Researcher: How does this starting nanobody sit on its target, a DUF6514 family protein from Oscillospiraceae?

Target: MRKRFIARASCCGRLVRYYLLVNAASGGSRMYGILIEGGGSQEKIPAITPSRRRIQSLLEQLVQGCVTPVTVRDVVEDWLLM

Nanobody: EVQLVESGGGVVQPGGSLRLSCAASGSTFGYSYMAWYRQAPGKQRELVALITKNDRKRSADSVKGRFTISRVNAKDTVYLQMNSLRPEDTALYYCYMLRFMSGGGASYWGQGTLVTVSS

The predicted pose of the binder on its target:
Amino acid sequence: MRKRFIARASCCGRLVRYYLLVNAASGGSRMYGILIEGGGSQEKIPAITPSRRRIQSLLEQLVQGCVTPVTVRDVVEDWLLM
Amino acid sequence: EVQLVESGGGVVQPGGSLRLSCAASGSTFGYSYMAWYRQAPGKQRELVALITKNDRKRSADSVKGRFTISRVNAKDTVYLQMNSLRPEDTALYYCYMLRFMSGGGASYWGQGTLVTVSS
């Protein structure tokens, strides 16, 4: 699993960092996930989509919305259901 | 440790049906969703359907109306009912689980079950 820094945001005085995770799945497929760090906590969602374009769009939404480690599970779940 | 074991794949004629099963063993507490992905030769793995722990569901546009995901909590088993099968549905189908624990999420994959749709 490879981690790439994407962005940082100041969200109500708190620094939040956003990372892209790149994973190989069985069968030679590549899957993308995210890691969010902030306030001494982190949340990792290691395999969300095989689409680089879709994961980049999701990351942009997370940064713009100042999504935090505590809330990102619900945000990604809702995003997957759209 | 979670292990996912798929079953139910096989060879079927166009228009036919199959039901895939995925049994989860180990601790499944704290999972967020389970899903079916598929991968045809030379193509990227794609989401087919997902179901959350509170029974919210989504299917990919290419299978809407034909495939249905369901879950039986007492058996830790997720099903994919595949109706009106087409040759383009031919793929290796994988069960997937995203599980959250303190400290972050972990992903689990089955080894896959092959579905072949051919006349």

Modeller: Every structure and outcome here is a prediction, with no measurement behind it. Numbering runs sequentially along each chain, without an antibody scheme. The binder's CDR3 lies along the target strand around Lys44 and reaches target Arg73. Binder Tyr33, Leu50, Thr52, Arg56 and Arg58 cover the target helix from Glu77 to Leu81, while framework Tyr37, Arg45 and Trp109 meet target residues around Ser26, Met31 and Ile48.

Researcher: How would mutating Ser107 to Tyr in CDR3 change the interaction?

Modeller: It is predicted to weaken it. Serine only grazes target Pro46 and Ala47, and with tyrosine no reliable pose emerges. There may be too little room for a ring.

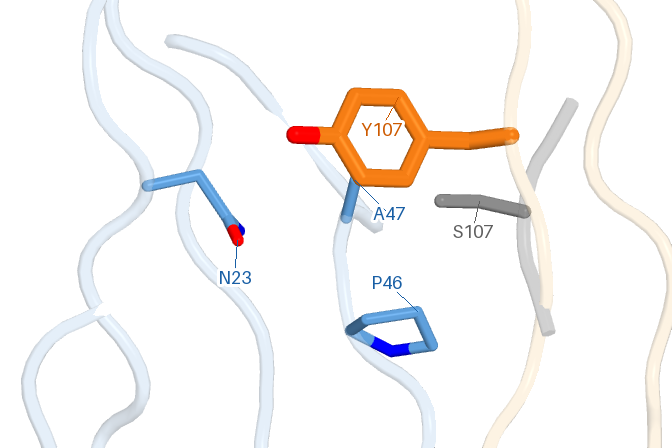
Ser107 to Tyr near target Asn23, Pro46 and Ala47, with the old side chain gray, the new one orange and target residues blue. Each close-up shows one of several predicted models, with close polar atoms joined by dashes; the description keeps to bonds found in a majority of the models.

Researcher: Can a candidate with Lys53 to Ser, Gly105 to Ser and Ala106 to Glu out-bind the starting design?

Modeller: Yes, in the model, and it becomes the incumbent. In CDR2, Lys53 has no stable partner, whereas serine hydrogen-bonds to target Glu77 through side chain and backbone. In CDR3, position 105 keeps its backbone bond to target Lys44, and 106 still just brushes target Pro46. No single mutation can be credited.

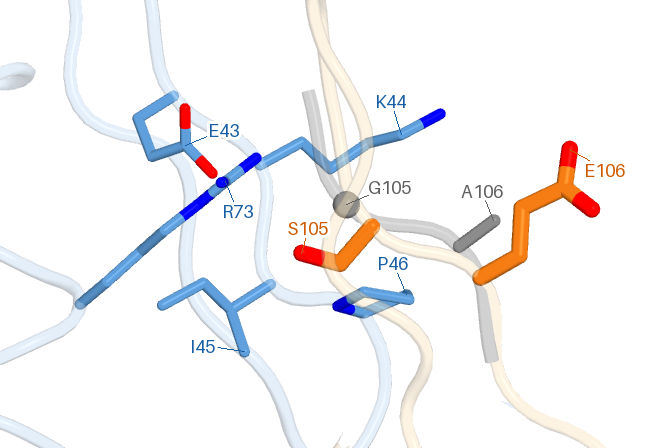
Gly105 to Ser and Ala106 to Glu beside target Glu43 through Pro46 and Arg73.

Researcher: Do Phe100 to Tyr and Ser107 to Ala, both in CDR3, leave binding intact?

Modeller: Yes, predicted binding is about the same, so the incumbent stays. The pose changes, though. Phenylalanine rests on target Arg73 and Glu77, while tyrosine meets target Met82 and hydrogen-bonds to Asp78. Ala107 lands against target Gly65.

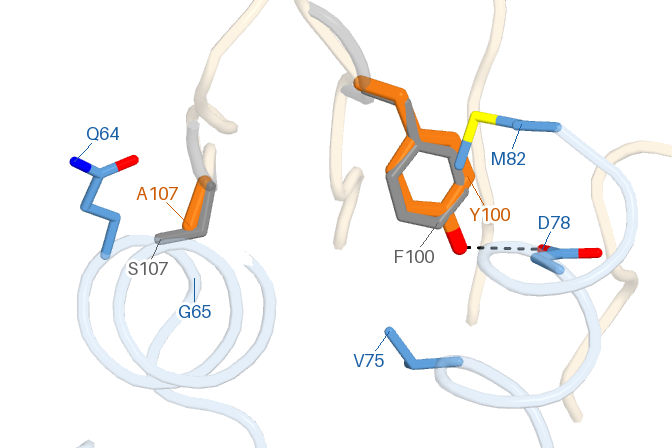
Phe100 to Tyr and Ser107 to Ala, with the old binder laid onto the new pose, near target Gln64, Gly65, Val75, Asp78 and Met82.

Researcher: What would Ser102 to Arg do?

Modeller: It likely wouldn't change predicted binding, and it is not kept. Either side chain only skims target Arg73, suggesting that this CDR3 position lies at the interface's edge.

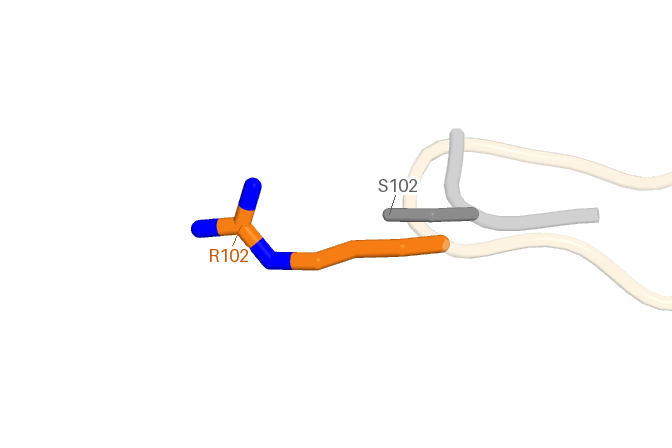
Ser102 to Arg, with no target residue close enough to be drawn.

Researcher: Can Arg58 to Ala with Leu98 to Lys beat the incumbent?

Modeller: No, it is predicted to fall far short, with no dependable pose. In the incumbent, Arg58 lies on target Leu81 and hydrogen-bonds to the backbone of Leu80, despite target Arg54 nearby. Leu98 rests on target Ile45 and Pro46. Removing the first side chain or putting a charge on that nonpolar patch could each be costly.

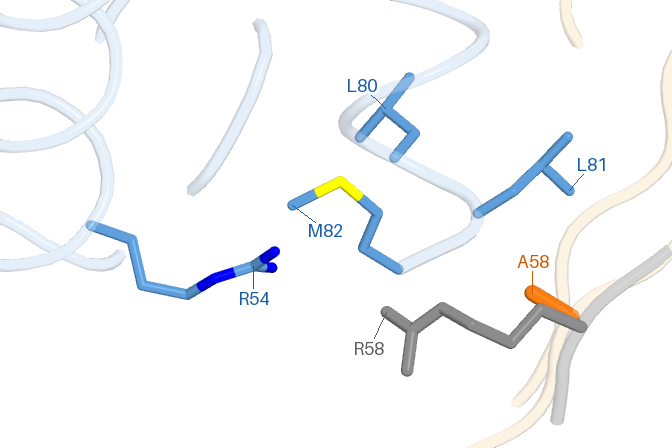
Arg58 to Ala, laid onto the earlier pose, near target Arg54, Leu80, Leu81 and Met82.

Researcher: Does binding survive Phe100 to Arg with Ser107 to Ala?

Modeller: Yes, and it is predicted to improve, giving a new incumbent. Arginine still lies against target Arg73, despite their like charges, and adds a salt bridge to target Asp74. Binder Leu98 also gains contact with Arg73, while position 107 remains marginal. Ala107 only tied alongside Tyr100, which points to the arginine.

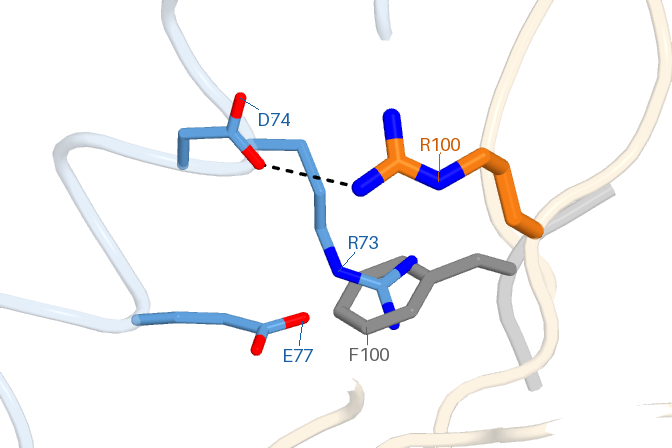
Phe100 to Arg beside target Arg73, Asp74 and Glu77.

Researcher: How would Ser53 to Arg affect the interaction?

Modeller: It would weaken it greatly, by prediction. Serine's hydrogen bonds to target Glu77 give way to salt bridges with Asp74 and Glu77, close to the positive Arg73. Binder Arg100 loses that site and turns to target Glu43, so the two arginines seem to compete for one acidic patch.

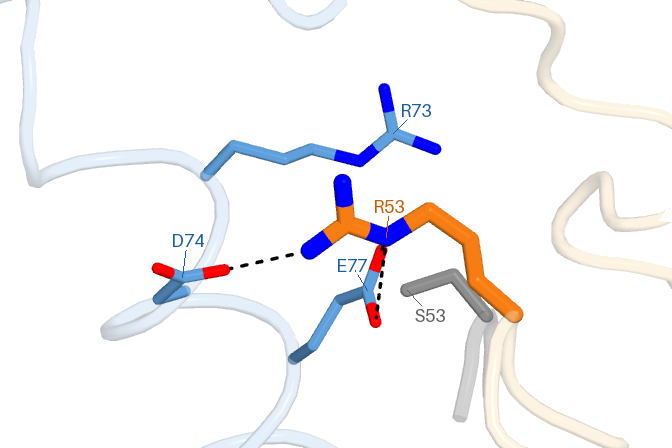
Ser53 to Arg beside target Arg73, Asp74 and Glu77.

Researcher: Can Gly30 to Ser, Met101 to Gly and Gly104 to Thr together out-bind the incumbent?

Modeller: Yes, the predictions say so, and they are carried forward. Positions 30 and 101 have no lasting target contact before or after. Gly104 hardly reaches the target strand, but threonine leans on its Lys44 and hydrogen-bonds to that backbone. Binder Gly103 also pairs with Lys44. Closer strand pairing may explain the gain, though no mutation is isolated.

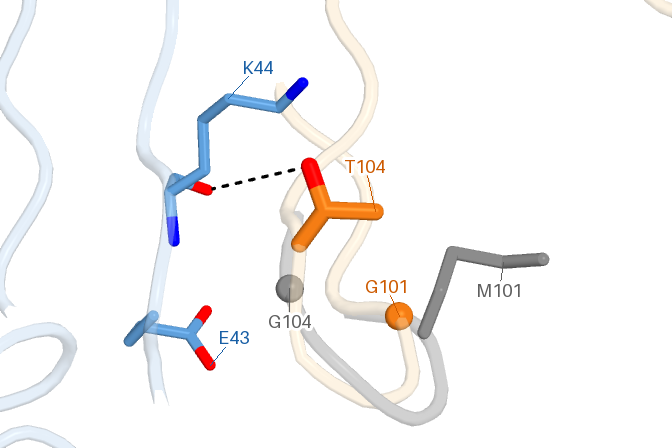
Gly104 to Thr and Met101 to Gly, with target Glu43 and Lys44.

Researcher: Do Ser53 to Asp, Arg99 to Leu and Gly103 to Leu leave binding intact?

Modeller: No, predicted binding suffers badly, and the candidate has no convincing pose. In the incumbent, Ser53 bonds to target Glu77, Arg99 grazes target Arg73 and Gly103 pairs with target Lys44. Leucine might disturb a backbone shape that glycine allows, but any of these mutations could contribute.

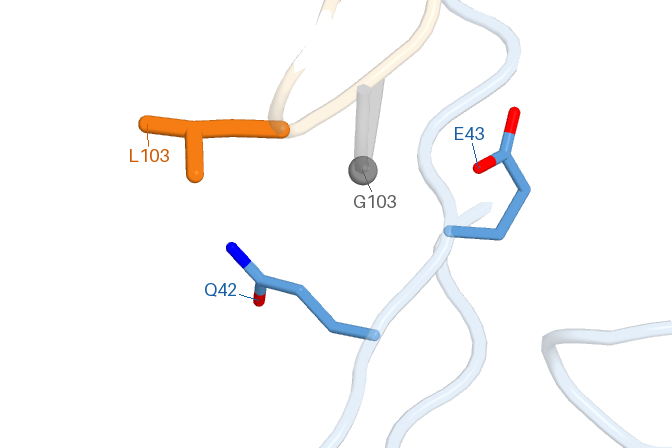
Gly103 to Leu near target Gln42 and Glu43.

Researcher: What would Arg58 to Gln, Tyr96 to Ile and Gly103 to Val do?

Modeller: They are predicted to weaken binding sharply, leaving the pose unresolved. Glutamine is shorter than the arginine that spans target Leu80 to Met82. Isoleucine lacks the hydroxyl with which Tyr96 can bond to the backbone of target Ala47, and valine restricts the strand-pairing position. Their effects can't be separated.

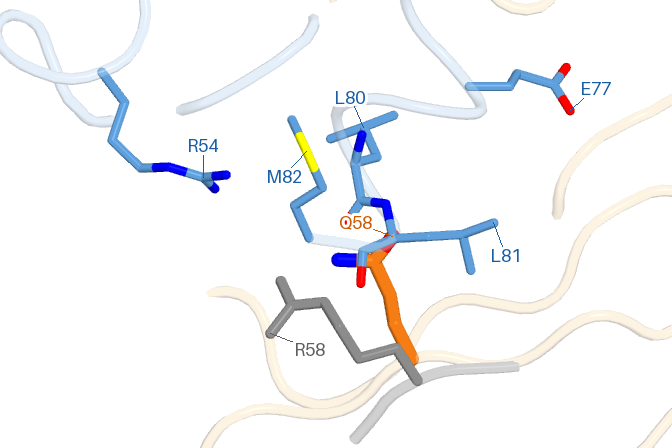
Arg58 to Gln, laid onto the earlier pose, near target Arg54, Glu77, Leu80, Leu81 and Met82.

Researcher: Can Arg100 to Tyr outdo the incumbent?

Modeller: No, it falls far short in the model. The salt bridges to target Asp74 and Glu77 vanish, and the binder shifts so that tyrosine meets target Val75, Asp78 and Met82. This lone mutation suggests that arginine helps hold the pose.

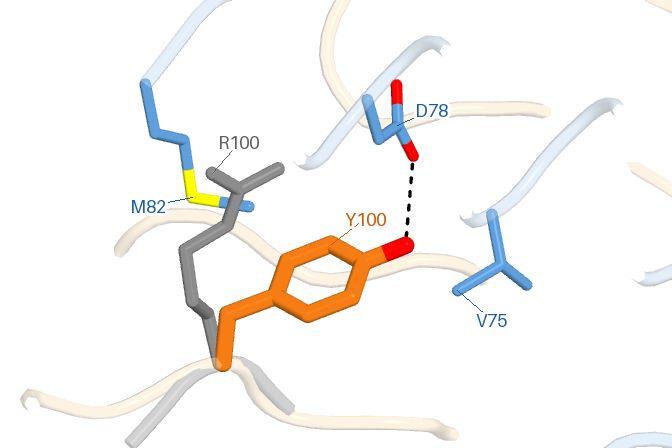
Arg100 to Tyr, with the old binder laid onto the new pose, near target Val75, Asp78 and Met82.

Researcher: Does Tyr33 to Val in CDR1 preserve binding?

Modeller: Yes, and predicted binding improves, so this is the new incumbent. Tyrosine rests on target Leu80, while valine touches both Leu80 and Glu77. The smaller side chain may fit the helix better, although backbone hydrogen bonds to target Ile48 and Leu81 are lost elsewhere.

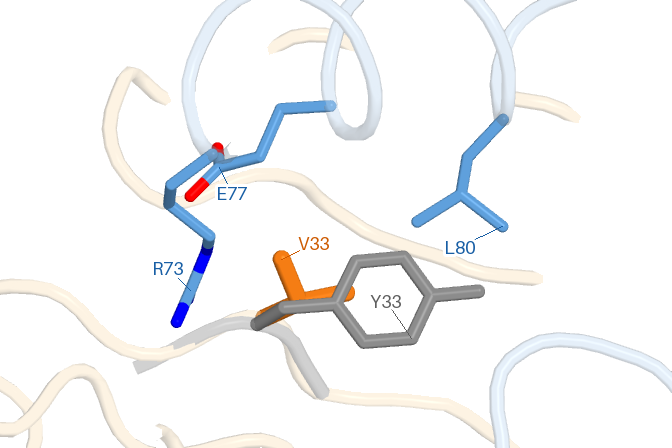
Tyr33 to Val near target Arg73, Glu77 and Leu80.

Researcher: How would Ser53 to Asn with Tyr96 to Ile change things?

Modeller: They would greatly weaken predicted binding, and no trustworthy pose remains. The incumbent uses these positions to hydrogen-bond to target Glu77 and Ala47. Ile96 recurs from an earlier large loss, making it a suspect without clearing the asparagine.

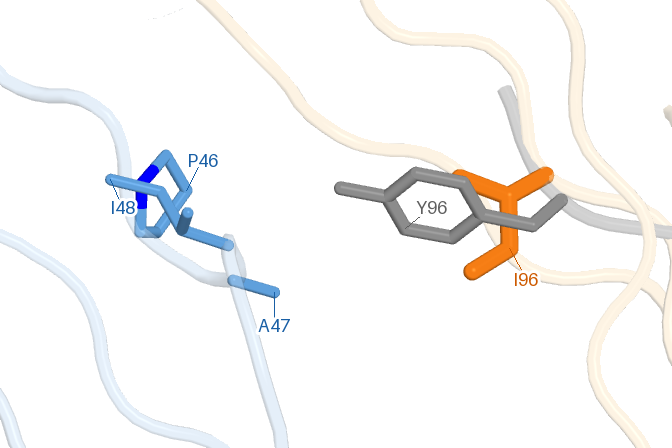
Tyr96 to Ile near target Pro46, Ala47 and Ile48.

Researcher: Can Tyr31 to Phe, Tyr96 to Val and Gly103 to Arg out-bind the incumbent?

Modeller: No, the prediction is far worse, without a settled pose. Tyr31 bonds to target Arg73 through its backbone, which phenylalanine could also do. That leaves more suspicion on losing Tyr96's bond to target Ala47, or on crowding position 103 beside target Lys44.

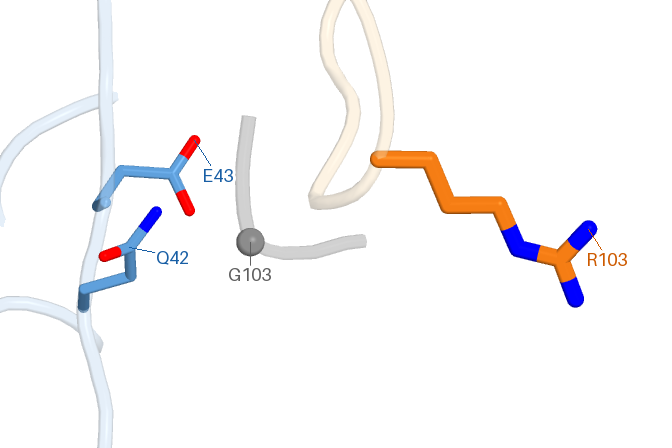
Gly103 to Arg, laid onto the earlier pose, near target Gln42 and Glu43.

Researcher: Do Phe29 to Ile and Ser53 to Asp leave binding intact?

Modeller: Yes, and they are predicted to improve it, so both are kept. Position 29 has no regular target contact either way, and aspartate gives up serine's bonds to target Glu77. Meanwhile, binder Arg100 gains a salt bridge to Glu77, and the backbone of Arg99 bonds to target Arg73. Any benefit seems indirect, and Asp53 evidently doesn't by itself rule out a good pose.

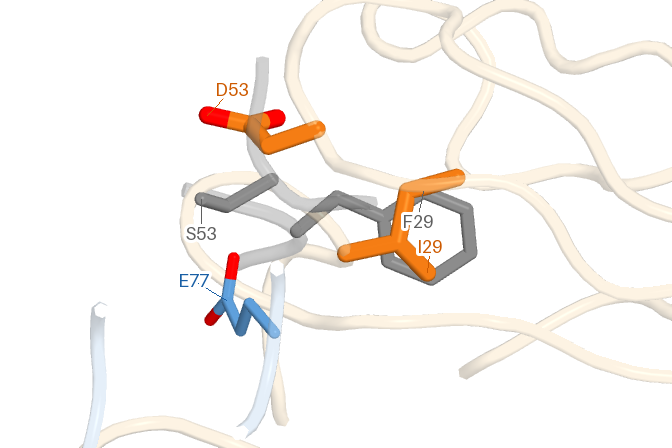
Ser53 to Asp and Phe29 to Ile, with target Glu77.

Researcher: What would Asp53 to Ser with Arg99 to Lys do?

Modeller: They likely wouldn't change predicted binding, so the incumbent stands. Serine regains its bonds to target Glu77, while position 99 loses its backbone bond to target Arg73. These may offset each other, or neither may matter much.

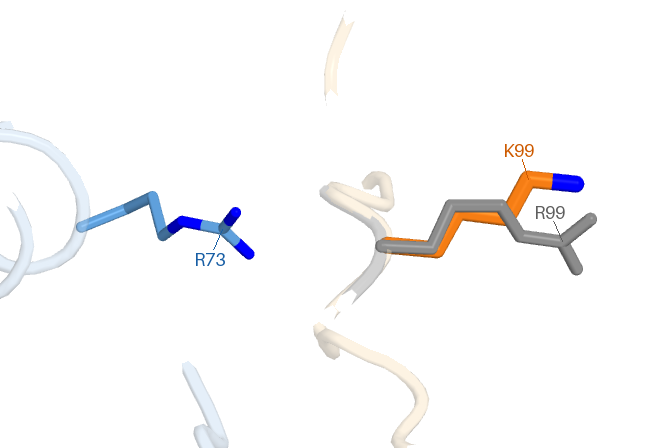
Arg99 to Lys near target Arg73.

Researcher: Which design comes out best overall?

Modeller: The one that adds Ile29 and Asp53. It has a confidently modelled interface and is predicted to bind far better than the start.

Final design: EVQLVESGGGVVQPGGSLRLSCAASGSTISYSVMAWYRQAPGKQRELVALITDNDRKRSADSVKGRFTISRVNAKDTVYLQMNSLRPEDTALYYCYMLRRGSGTSEAYWGQGTLVTVSS

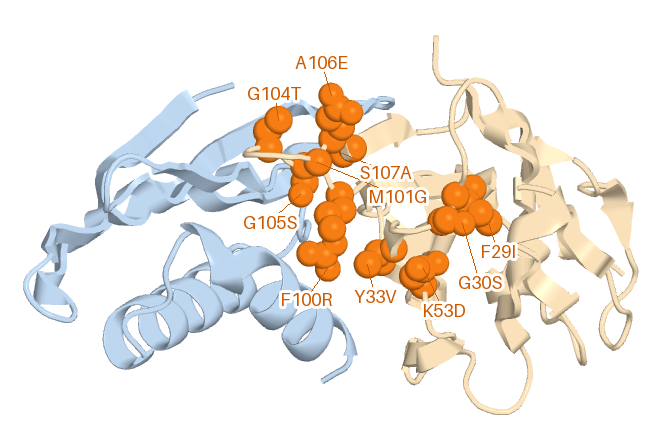
The final complex, with the target pale blue, the binder pale orange and side chains that differ from the start as orange spheres.

Researcher: What does this target want from a binder?

Modeller: The predictions favor arginine at binder position 100, bridging target Asp74 and Glu77, and a compact valine at 33 against the same helix. Binder Leu50 and Thr52 cover target Leu80 and Leu81, Arg56 pairs with target Asp78, and Arg58 caps the helix end. Along the target strand, they favor Leu98 on Ile45, Tyr96 bonding to Ala47, and Gly103 and Ser105 pairing with Lys44. Binder Arg45 and Trp109 hold target Ser26 and Met31.

Position 53 accepts serine or aspartate. The predictions argue against arginine there and against tyrosine at 100 or 107. Replacing Arg58, Tyr96, Leu98 or Gly103 also looks risky, though each was changed only alongside other mutations.